# A helical minibinder against an archaeal ArsR family regulator

The starting design is a minibinder of 84 residues that rests its first and third helices against an archaeal ArsR family transcriptional regulator. The target sequence may cover only one domain of that protein.

Target sequence: MKNEVKILKALADETRIKIIQCLLEGEKCACSIVPNVNRAQPTVSQHLRILEEAGVLESRRVGTNIWYKIKSKKAKQIMEILDITKIKSKTKC

Starting design: MSNQEFIEVSMGHLLVILFLMEDPEYSDEEILRALQAAYADSLRMYRYYRRNARNAQEHRYVRVFRRLARIARAAIRRIRRRMA

Computed backbone of the complex, before any changes:
């Protein structure tokens, strides 16, 4: 129960939903996520940390870049139920 | 409603519909009451937006609230069978 509450709280933010939408098609680096979200880079970085700490995302370092992907199957289910669809990436790293 | 309000409402309903039934801290009566409230609110929102949707976002609300109401109704049936 507590893990599910953490996931739902992490998803209960419009900016974090946009970040998830970018990642529905697959793993992306932070540089590819920022342009698709109408927020400054430090704000996006804070949201990525919140999502990772809640177990929604996981990350790995590749050179100087950090790549994120959706870890939680429950988060993917929630996106589907709410009819939240993917967003095409505008920028590659 | 705003997109942030939609997100908060829908996450609240999903907590009840998907996860409350498996929590041992809640009685079946408490779960049933919470499911009935989520169902009624989802149905009310569905009916309102079915009549009043004016843009793509609000048409999405029609689909989502109908789906939430259906899932809540199925959960109500399951909890009632468990209580029998």
């Amino acid at each position: 129960m507590k893990n599910e509450v953490k996931i739902l709280k992490a998803l209960a933010d419009e900016t974090r939903i946009k970040i998830i939408q970018c990642l529905l098609e697959g793993e992306k680096c932070a540089c590819s996520i920022v342009p698709n979200v109408n927020r400054a880079q430090p704000t996006v970085s804070q949201h990525l940390r919140i999502l990772e700490e809640a177990g929604v995302l996981e990350s790995r370092r590749v050179g100087t870049n950090i790549w994120y992907k959706i870890k939680s199957k429950k988060a993917k289910q929630i996106m589907e139920i709410l009819d939240i669809t993917k967003i095409k990436s505008k920028t590659k790293c | 409603m705003s997109n942030q309000e939609f997100i908060e409402v829908s996450m609240g309903h999903l907590l009840v519909i998907l996860f409350l039934m498996e929590d041992p801290e809640y009685s079946d009566e408490e779960i049933l009451r919470a499911l009935q409230a989520a169902y009624a609110d989802s149905l009310r929102m569905y009916r309102y937006y079915r009549r009043n949707a004016r843009n793509a976002q609000e048409h999405r609300y029609v689909r989502v609230f109908r789906r939430l109401a259906r899932i809540a109704r199925a959960a109500i049936r399951r909890i009632r069978r468990r209580m029998a």

Binder helix 1 supplies most of the interface. Its Ile7, Met11, Leu14, Leu15 and Leu18 follow a nonpolar surface that includes target Leu8, Leu11, Ala12, Ile17, Ile78, Ile81 and Leu82, while its Asn3 and Gln4 make hydrogen bonds around target Glu14. From helix 3, binder Arg60, Arg63, Val64 and Arg67 meet the target stretch from Glu80 to Asp83.

All structures and changes in binding described here are predicted, not measured. Each round makes one or two swaps in the binder and compares the variant with the parent, the best design up to that point.

## The helix 1 face and the helix 3 edge

Round 1 swaps Leu14 to Trp and Asp23 to Phe. Leu14 lies against target Ile78, Ile81 and Leu82, and Asp23, in a loop, touches target Met1. My read on the pair is a large predicted loss in affinity. The variant cannot be placed reliably on the target. An indole may be too big for the leucine's space, though the loop swap could also contribute.

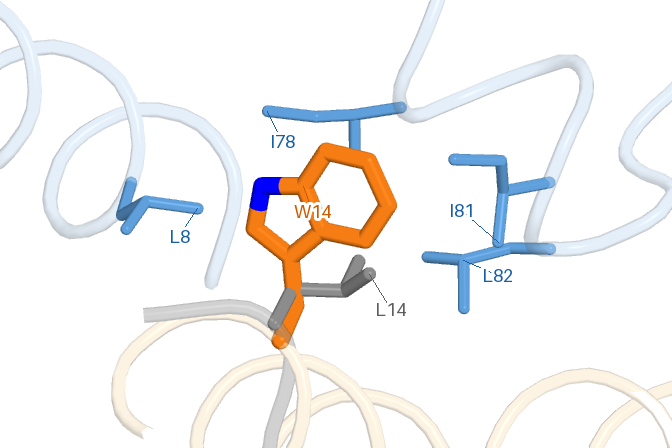
Leu14 to Trp near target Ile78, Ile81 and Leu82, with the old side chain in gray, the new one in orange and target residues in blue. Only one of the repeated predictions is pictured each time, with dashes for its possible hydrogen bonds; some don't hold up in repeat predictions, and the text doesn't count them.

Round 2 swaps Ile7 to Val and Ile71 to Tyr. Ile7 covers target Ala12, Glu14 and Ile17, while Ile71 only grazes target Ile81. With both swaps, predicted binding deteriorates versus the parent. Val7 keeps target Ala12 and Ile17 but no longer reaches Glu14, and Tyr71 settles against target Ile81. The shorter valine may give up more than the tyrosine adds.

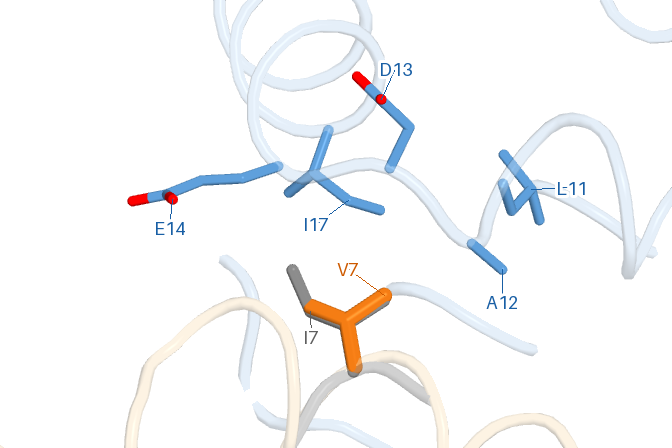
Ile7 to Val beside target Ala12, Glu14 and Ile17.

Round 3 swaps Arg67 to Trp. The arginine hydrogen-bonds to the backbone of target Glu80 and Ile81 and leans on the latter. Against this target, the variant is predicted to be a far worse binder than the parent. No dependable bound arrangement emerges. Backbone carbonyls near the end of a helix suit a flexible, positively charged donor, and a rigid tryptophan probably cannot fill that role.

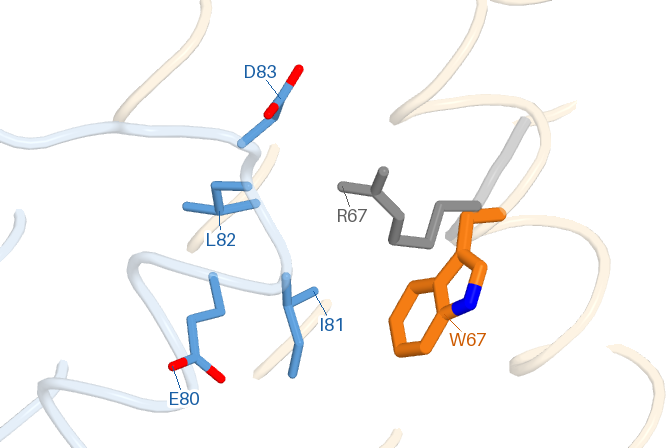
Arg67 to Trp beside target Glu80, Ile81, Leu82 and Asp83.

Round 4 swaps Arg60 to Thr, replacing a side chain that hydrogen-bonds to the backbone of target Leu82 and Asp83. Taken on its own, the swap appears neutral for predicted binding, and the parent stays. Thr60 hardly reaches either residue, and binder Met11 loses its contact with target Leu8. The arginine's bonds may bring little net benefit, perhaps because holding a long side chain still has a cost.

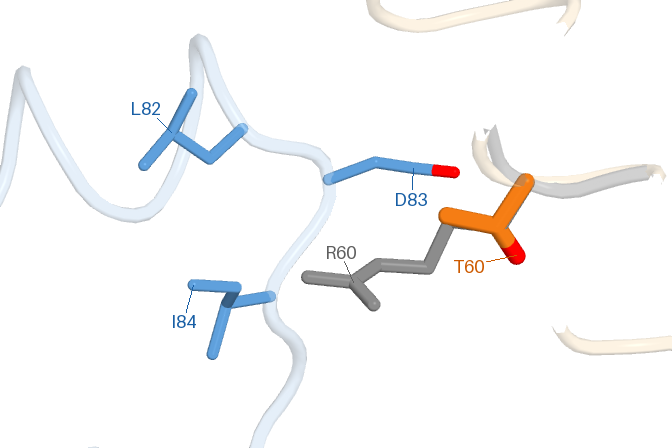
Arg60 to Thr near target Leu82, Asp83 and Ile84.

## Around target Ala12 and Leu82

Round 5 swaps Ile7 to Met and Met11 to Arg. Ile7 sits over target Ala12, Glu14 and Ile17, and Met11 nestles among target Leu8, Leu11, Ala12, Ile78 and Leu82. I read this as a large drop in predicted affinity. The modelled complex is too uncertain to assign contacts. Burying a charge in that nonpolar hollow is the likeliest problem, although the swaps are not separated.

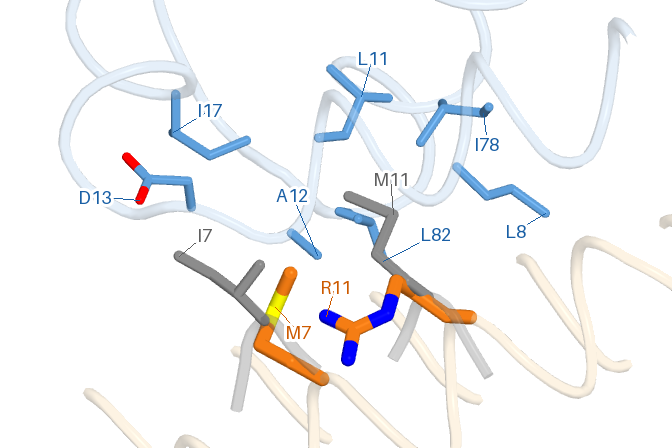
Met11 to Arg and Ile7 to Met among target Leu8, Leu11, Ala12, Ile17, Ile78 and Leu82.

Round 6 swaps Gln4 to Tyr. Near the start of helix 1, the glutamine hydrogen-bonds to the backbone of target Ala12 and Glu14. With tyrosine there, computed binding deteriorates sharply versus the parent. Tyr4 loses those bonds and merely brushes target Glu14. The slim amide probably anchors this end of the helix with a geometry that a phenol cannot copy.

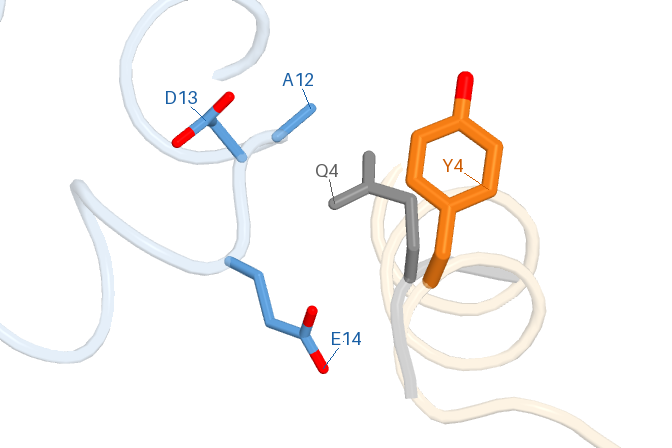
Gln4 to Tyr beside target Ala12, Asp13 and Glu14.

Round 7 swaps Arg60 to His, again at the position that bonds to the backbone of target Leu82 and Asp83. The variant is predicted to be a better binder than the parent, and His60 is carried forward. Histidine bonds to the same backbone partners, so the contacts alone do not explain the gain. It may make those bonds with less flexibility to surrender than arginine, while having the reach that threonine lacks.

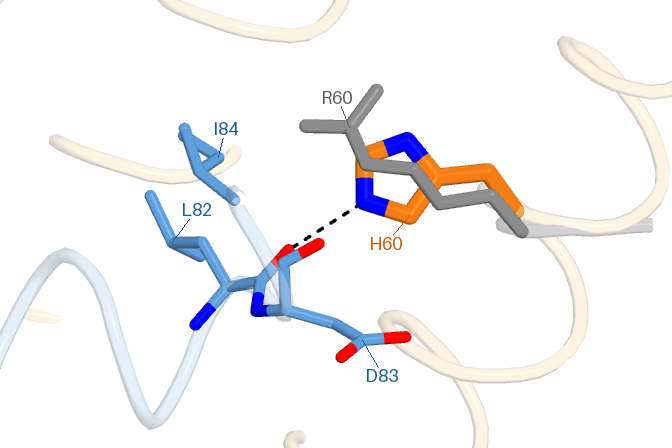
Arg60 to His near target Leu82, Asp83 and Ile84.

Round 8 swaps Asn3 to Arg and Met11 to Phe. Asn3 touches and hydrogen-bonds to target Glu14, and Met11 fills the hollow between target Leu8 and Leu82. Taken together, the swaps appear to disfavor predicted binding strongly. Arg3 still touches target Glu14 but loses the hydrogen bond. Phe11 adds target Ile17 and Met79 to its contacts, yet binder Ser10, Leu14 and Leu15 lose target Leu82, Ile78 and Met1, respectively. The ring may gain its contacts by propping its neighbors away, and the missing bond may add to the cost.

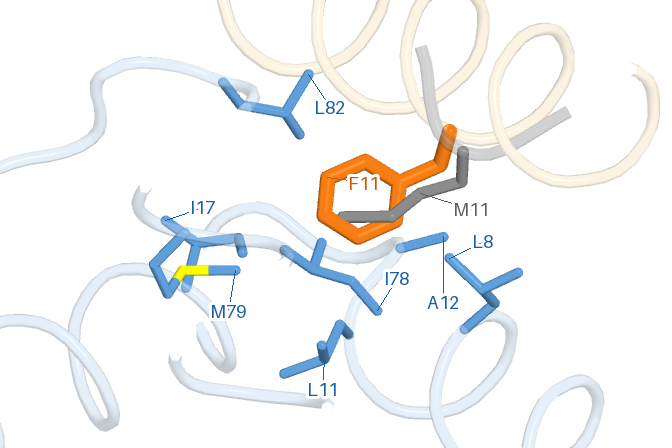
Met11 to Phe among target Leu8, Ile17, Ile78, Met79 and Leu82.

Round 9 swaps Ile7 to Trp and Arg67 to Trp. Ile7 meets target Ala12, Glu14 and Ile17, and Arg67 holds the backbone of target Glu80 and Ile81. My read is a steep loss in predicted affinity. The binder finds no convincing placement. Trp67 gives a similar result alone in round 3, so little can be concluded about Trp7.

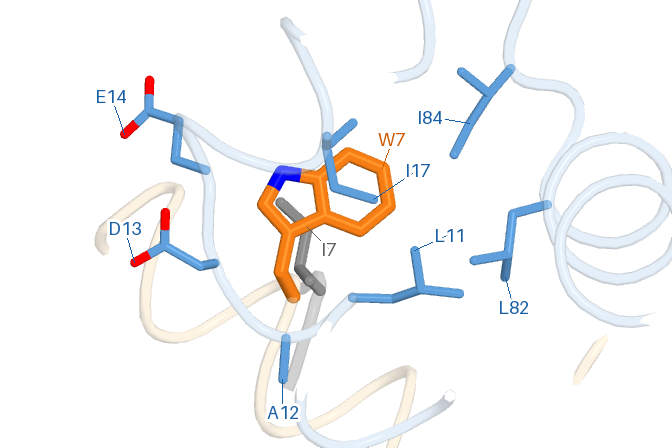
Ile7 to Trp near target Ala12, Asp13, Glu14 and Ile17.

## Along helix 1 and its flanks

Round 10 swaps Ile7 to Leu and Phe19 to Tyr. Ile7 rests on target Ala12, Glu14 and Ile17, and in this parent Phe19 touches target Met1, Glu4, Leu8 and Lys74. With the pair, predicted binding improves over the parent, and both swaps are carried forward alongside His60. Leu7 keeps the old contacts and adds target Asp13, while Tyr19 has the same partners as the phenylalanine. Leucine's branching may fit the target loop better, and a hydroxyl may suit the charged surroundings of position 19. Neither swap can be credited alone.

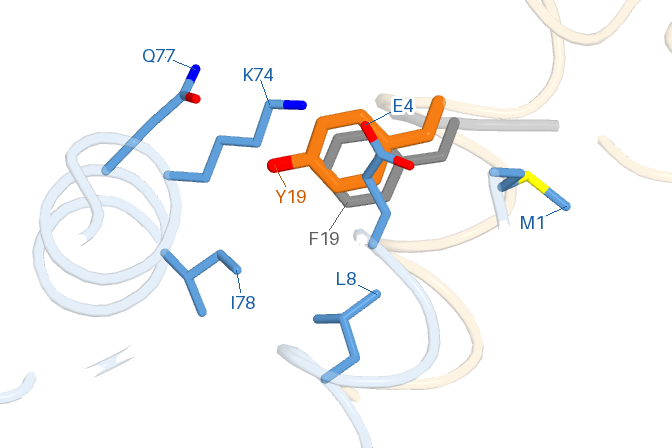
Phe19 to Tyr beside target Met1, Glu4, Leu8 and Lys74.

Round 11 swaps Asp23 to Ile and Val64 to Lys. Asp23 touches target Met1, and Val64 sits against target Leu82. For this target, the variant is expected to be a much worse binder than the parent. Its position in the complex is unresolved. A plausible cause is the lysine's charge next to a nonpolar target leucine, though an effect of the loop swap cannot be excluded.

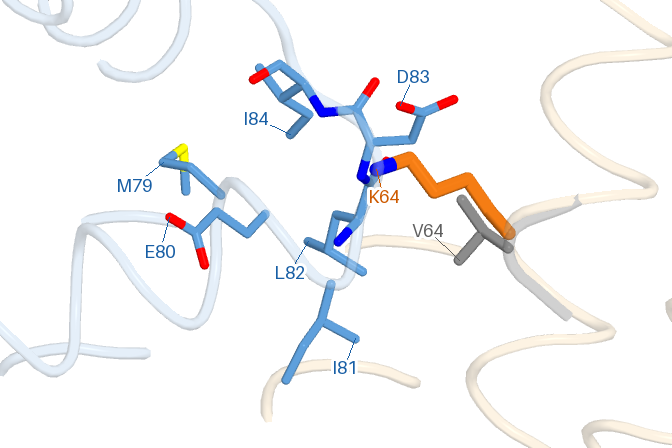
Val64 to Lys, laid onto the parent's pose, near target Ile81, Leu82 and Asp83.

Round 12 swaps Met11 to Trp and Tyr19 to Lys. Met11 occupies the central hollow, and Tyr19 spans target Met1, Glu4, Leu8 and Lys74. Taken as a pair, these appear to weigh heavily against predicted binding. There is no trustworthy structure to inspect. Tryptophan probably overfills the hollow, and lysine removes a flat aromatic surface from the rim.

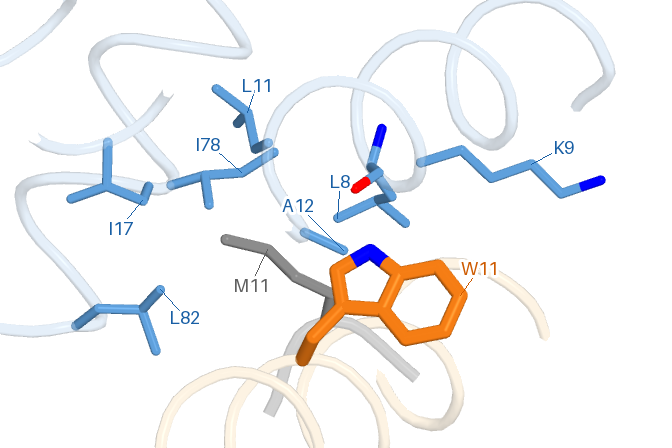
Met11 to Trp among target Leu8, Leu11, Ala12, Ile78 and Leu82.

Round 13 swaps Gln4 to Tyr and Leu7 to Arg. Gln4 bonds to the backbone of target Ala12 and Glu14, and Leu7 covers that stretch along with target Ile17. Here my read is a large fall in computed affinity. No clear binding mode appears. Tyr4 is already costly alone in round 6, and any attraction between Arg7 and target Asp13 or Glu14 seems unable to make up for it.

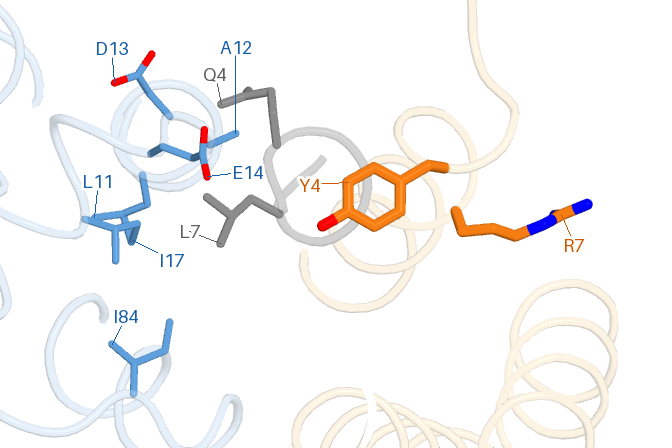
Leu7 to Arg and Gln4 to Tyr, laid onto the parent's pose, near target Ala12, Asp13, Glu14 and Ile17.

Round 14 swaps Leu14 to Tyr and Arg67 to Ile. Leu14 contacts target Ile78, Ile81 and Leu82, and Arg67 bonds to the backbone of target Glu80 and Ile81. With these swaps, modelled binding falls far below the parent's. The new contacts cannot be assigned with confidence. Isoleucine has no side-chain donor to replace the arginine's, and tyrosine may crowd a nonpolar site, so either could be responsible.

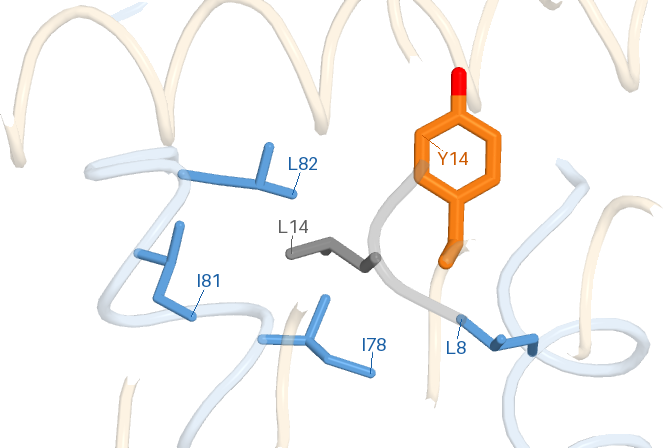
Leu14 to Tyr near target Leu8, Ile78, Ile81 and Leu82.

## The target's N-terminus and the neighboring nonpolar patch

Round 15 swaps Leu15 to His. In this parent, the leucine touches target Met1, Glu4, Val5 and Leu8. The variant is predicted to be about as good a binder as the parent, which is retained. His15 keeps target Val5 and Leu8. Binder Tyr19, Leu20 and Asp23 lose target Met1, while binder His60 draws closer to target Asp83. This suggests that contacts with the very tip of the target count for little.

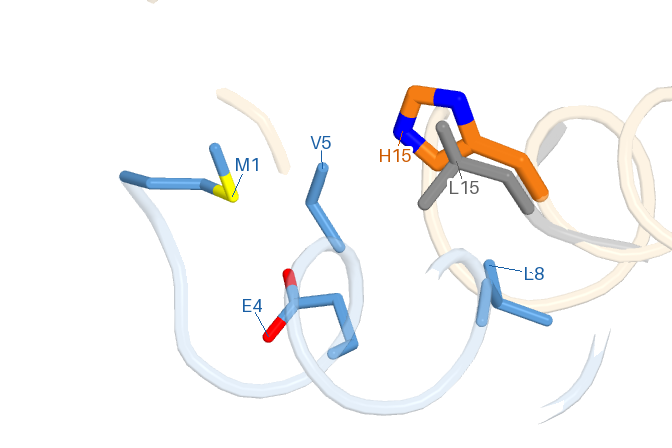
Leu15 to His beside target Met1, Glu4, Val5 and Leu8.

Round 16 swaps Leu15 to Ala, at the same site over target Met1, Glu4, Val5 and Leu8. By itself, the swap appears to leave predicted binding about unchanged, and it is not kept. Ala15 makes only glancing contact with target Met1 and Leu8. Since both histidine and alanine are tolerated, position 15 is probably peripheral despite the leucine's broad reach.

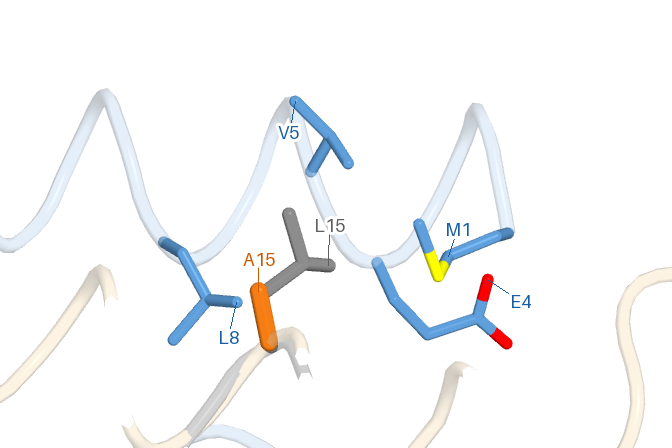
Leu15 to Ala beside target Met1, Glu4, Val5 and Leu8.

Round 17 swaps Leu14 to Phe and Leu20 to Ile. Leu14 lies on target Ile78, Ile81 and Leu82, and Leu20 touches target Met1. My read on the two is a predicted loss in affinity. Phe14 adds target Leu8, and Ile20 keeps target Met1. Binder Phe6 picks up target Leu82, and binder Asp23 and Tyr26 form new interactions with target Met1. However, binder Leu7 loses target Ala12, binder Met11 loses target Leu82, and binder His60 loses its bond to target Asp83. The ring may shift the binder, trading central contacts for outlying ones, though its effect is not isolated.

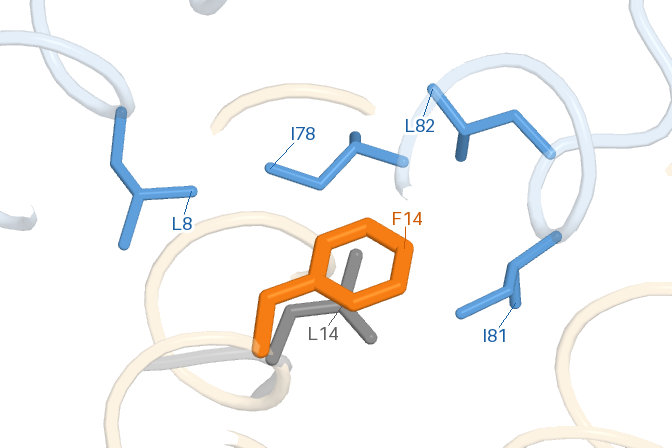
Leu14 to Phe near target Leu8, Ile78, Ile81 and Leu82.

Round 18 swaps Val64 to Tyr, where helix 3 meets target Leu82. With this swap, predicted binding weakens versus the parent. Tyr64 touches target Ile81 and Leu82, and binder Phe6 and Ile71 gain contacts on the same patch. Meanwhile binder Leu14 loses target Ile78 and Leu82, and the salt bridge from binder Arg63 to target Asp83 breaks. The larger side chain probably acts as a wedge where valine lets the helices sit close.

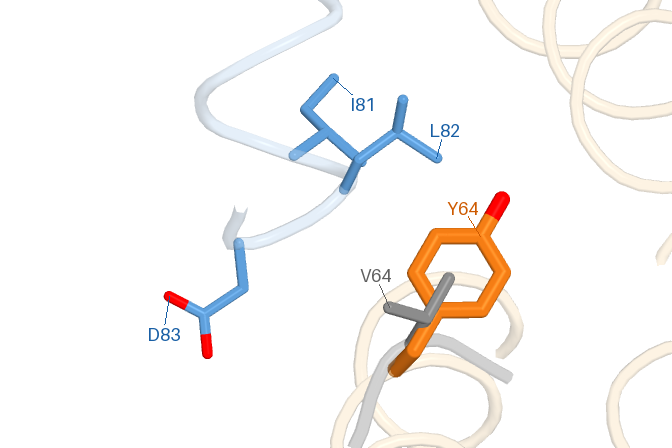
Val64 to Tyr beside target Ile81, Leu82 and Asp83.

Round 19 swaps Met11 to Leu and Leu20 to Glu. Met11 reaches target Leu8, Leu11, Ala12, Ile78 and Leu82, and Leu20 touches target Met1. The variant is computed to be a worse binder than the parent. Leu11 falls short of target Ile78, and Glu20 has no lasting partner. Binder Asp23 gains a salt bridge to target Lys2, but binder Leu7, Leu14 and Leu15 lose target Ala12, Ile78 and Met1, respectively. Branched leucine may follow the hollow less well than flexible methionine, although Glu20 may share the blame.

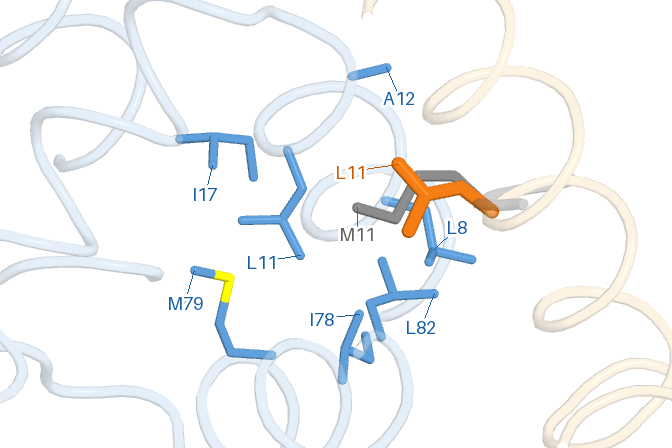
Met11 to Leu among target Leu8, Leu11, Ala12, Ile78 and Leu82.

## The whole interface

The best design overall is the round 10 variant, which carries Ile7 to Leu, Phe19 to Tyr and Arg60 to His. It is predicted to bind far better than the starting design, and its interface is modelled with confidence.

Final design: MSNQEFLEVSMGHLLVILYLMEDPEYSDEEILRALQAAYADSLRMYRYYRRNARNAQEHHYVRVFRRLARIARAAIRRIRRRMA

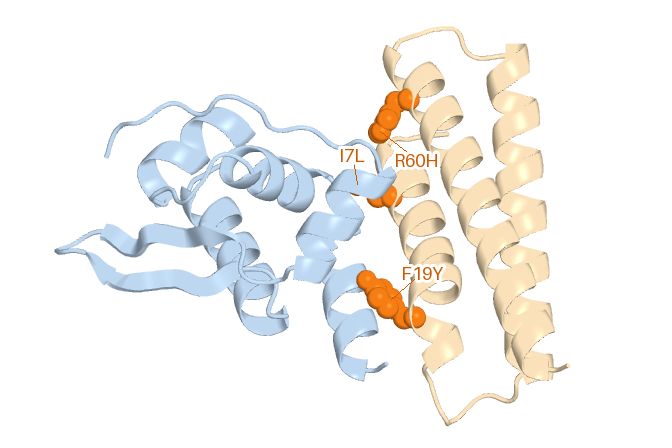
The final complex, with the target in pale blue, the binder in pale orange, and binder Leu7, Tyr19 and His60 as orange spheres.

The predictions favor a core of modestly sized nonpolar side chains. Binder Met11 fills the hollow bounded by target Leu8, Leu11, Ala12, Ile78 and Leu82, with binder Leu14 and a small Val64 beside it. Binder Leu7 over the target loop and Tyr19 at the charged rim are favored as a pair.

Around that core, the predictions favor side chains that hydrogen-bond to the target's backbone: binder Gln4 at target Ala12 and Glu14, binder Arg67 at target Glu80 and Ile81, and binder His60 at target Leu82 and Asp83. Binder position 15 is more forgiving, accepting histidine or alanine.

The clearest swaps to avoid, each tested alone, are tyrosine at binder position 4 or 64 and tryptophan at 67. Paired swaps also argue, less directly, against aromatic rings at 11 or 14, positive charge at 11 or 64, and leucine at 11. On this target, extra bulk tends to lower predicted binding when the contacts it gains come at the expense of its neighbors' fit.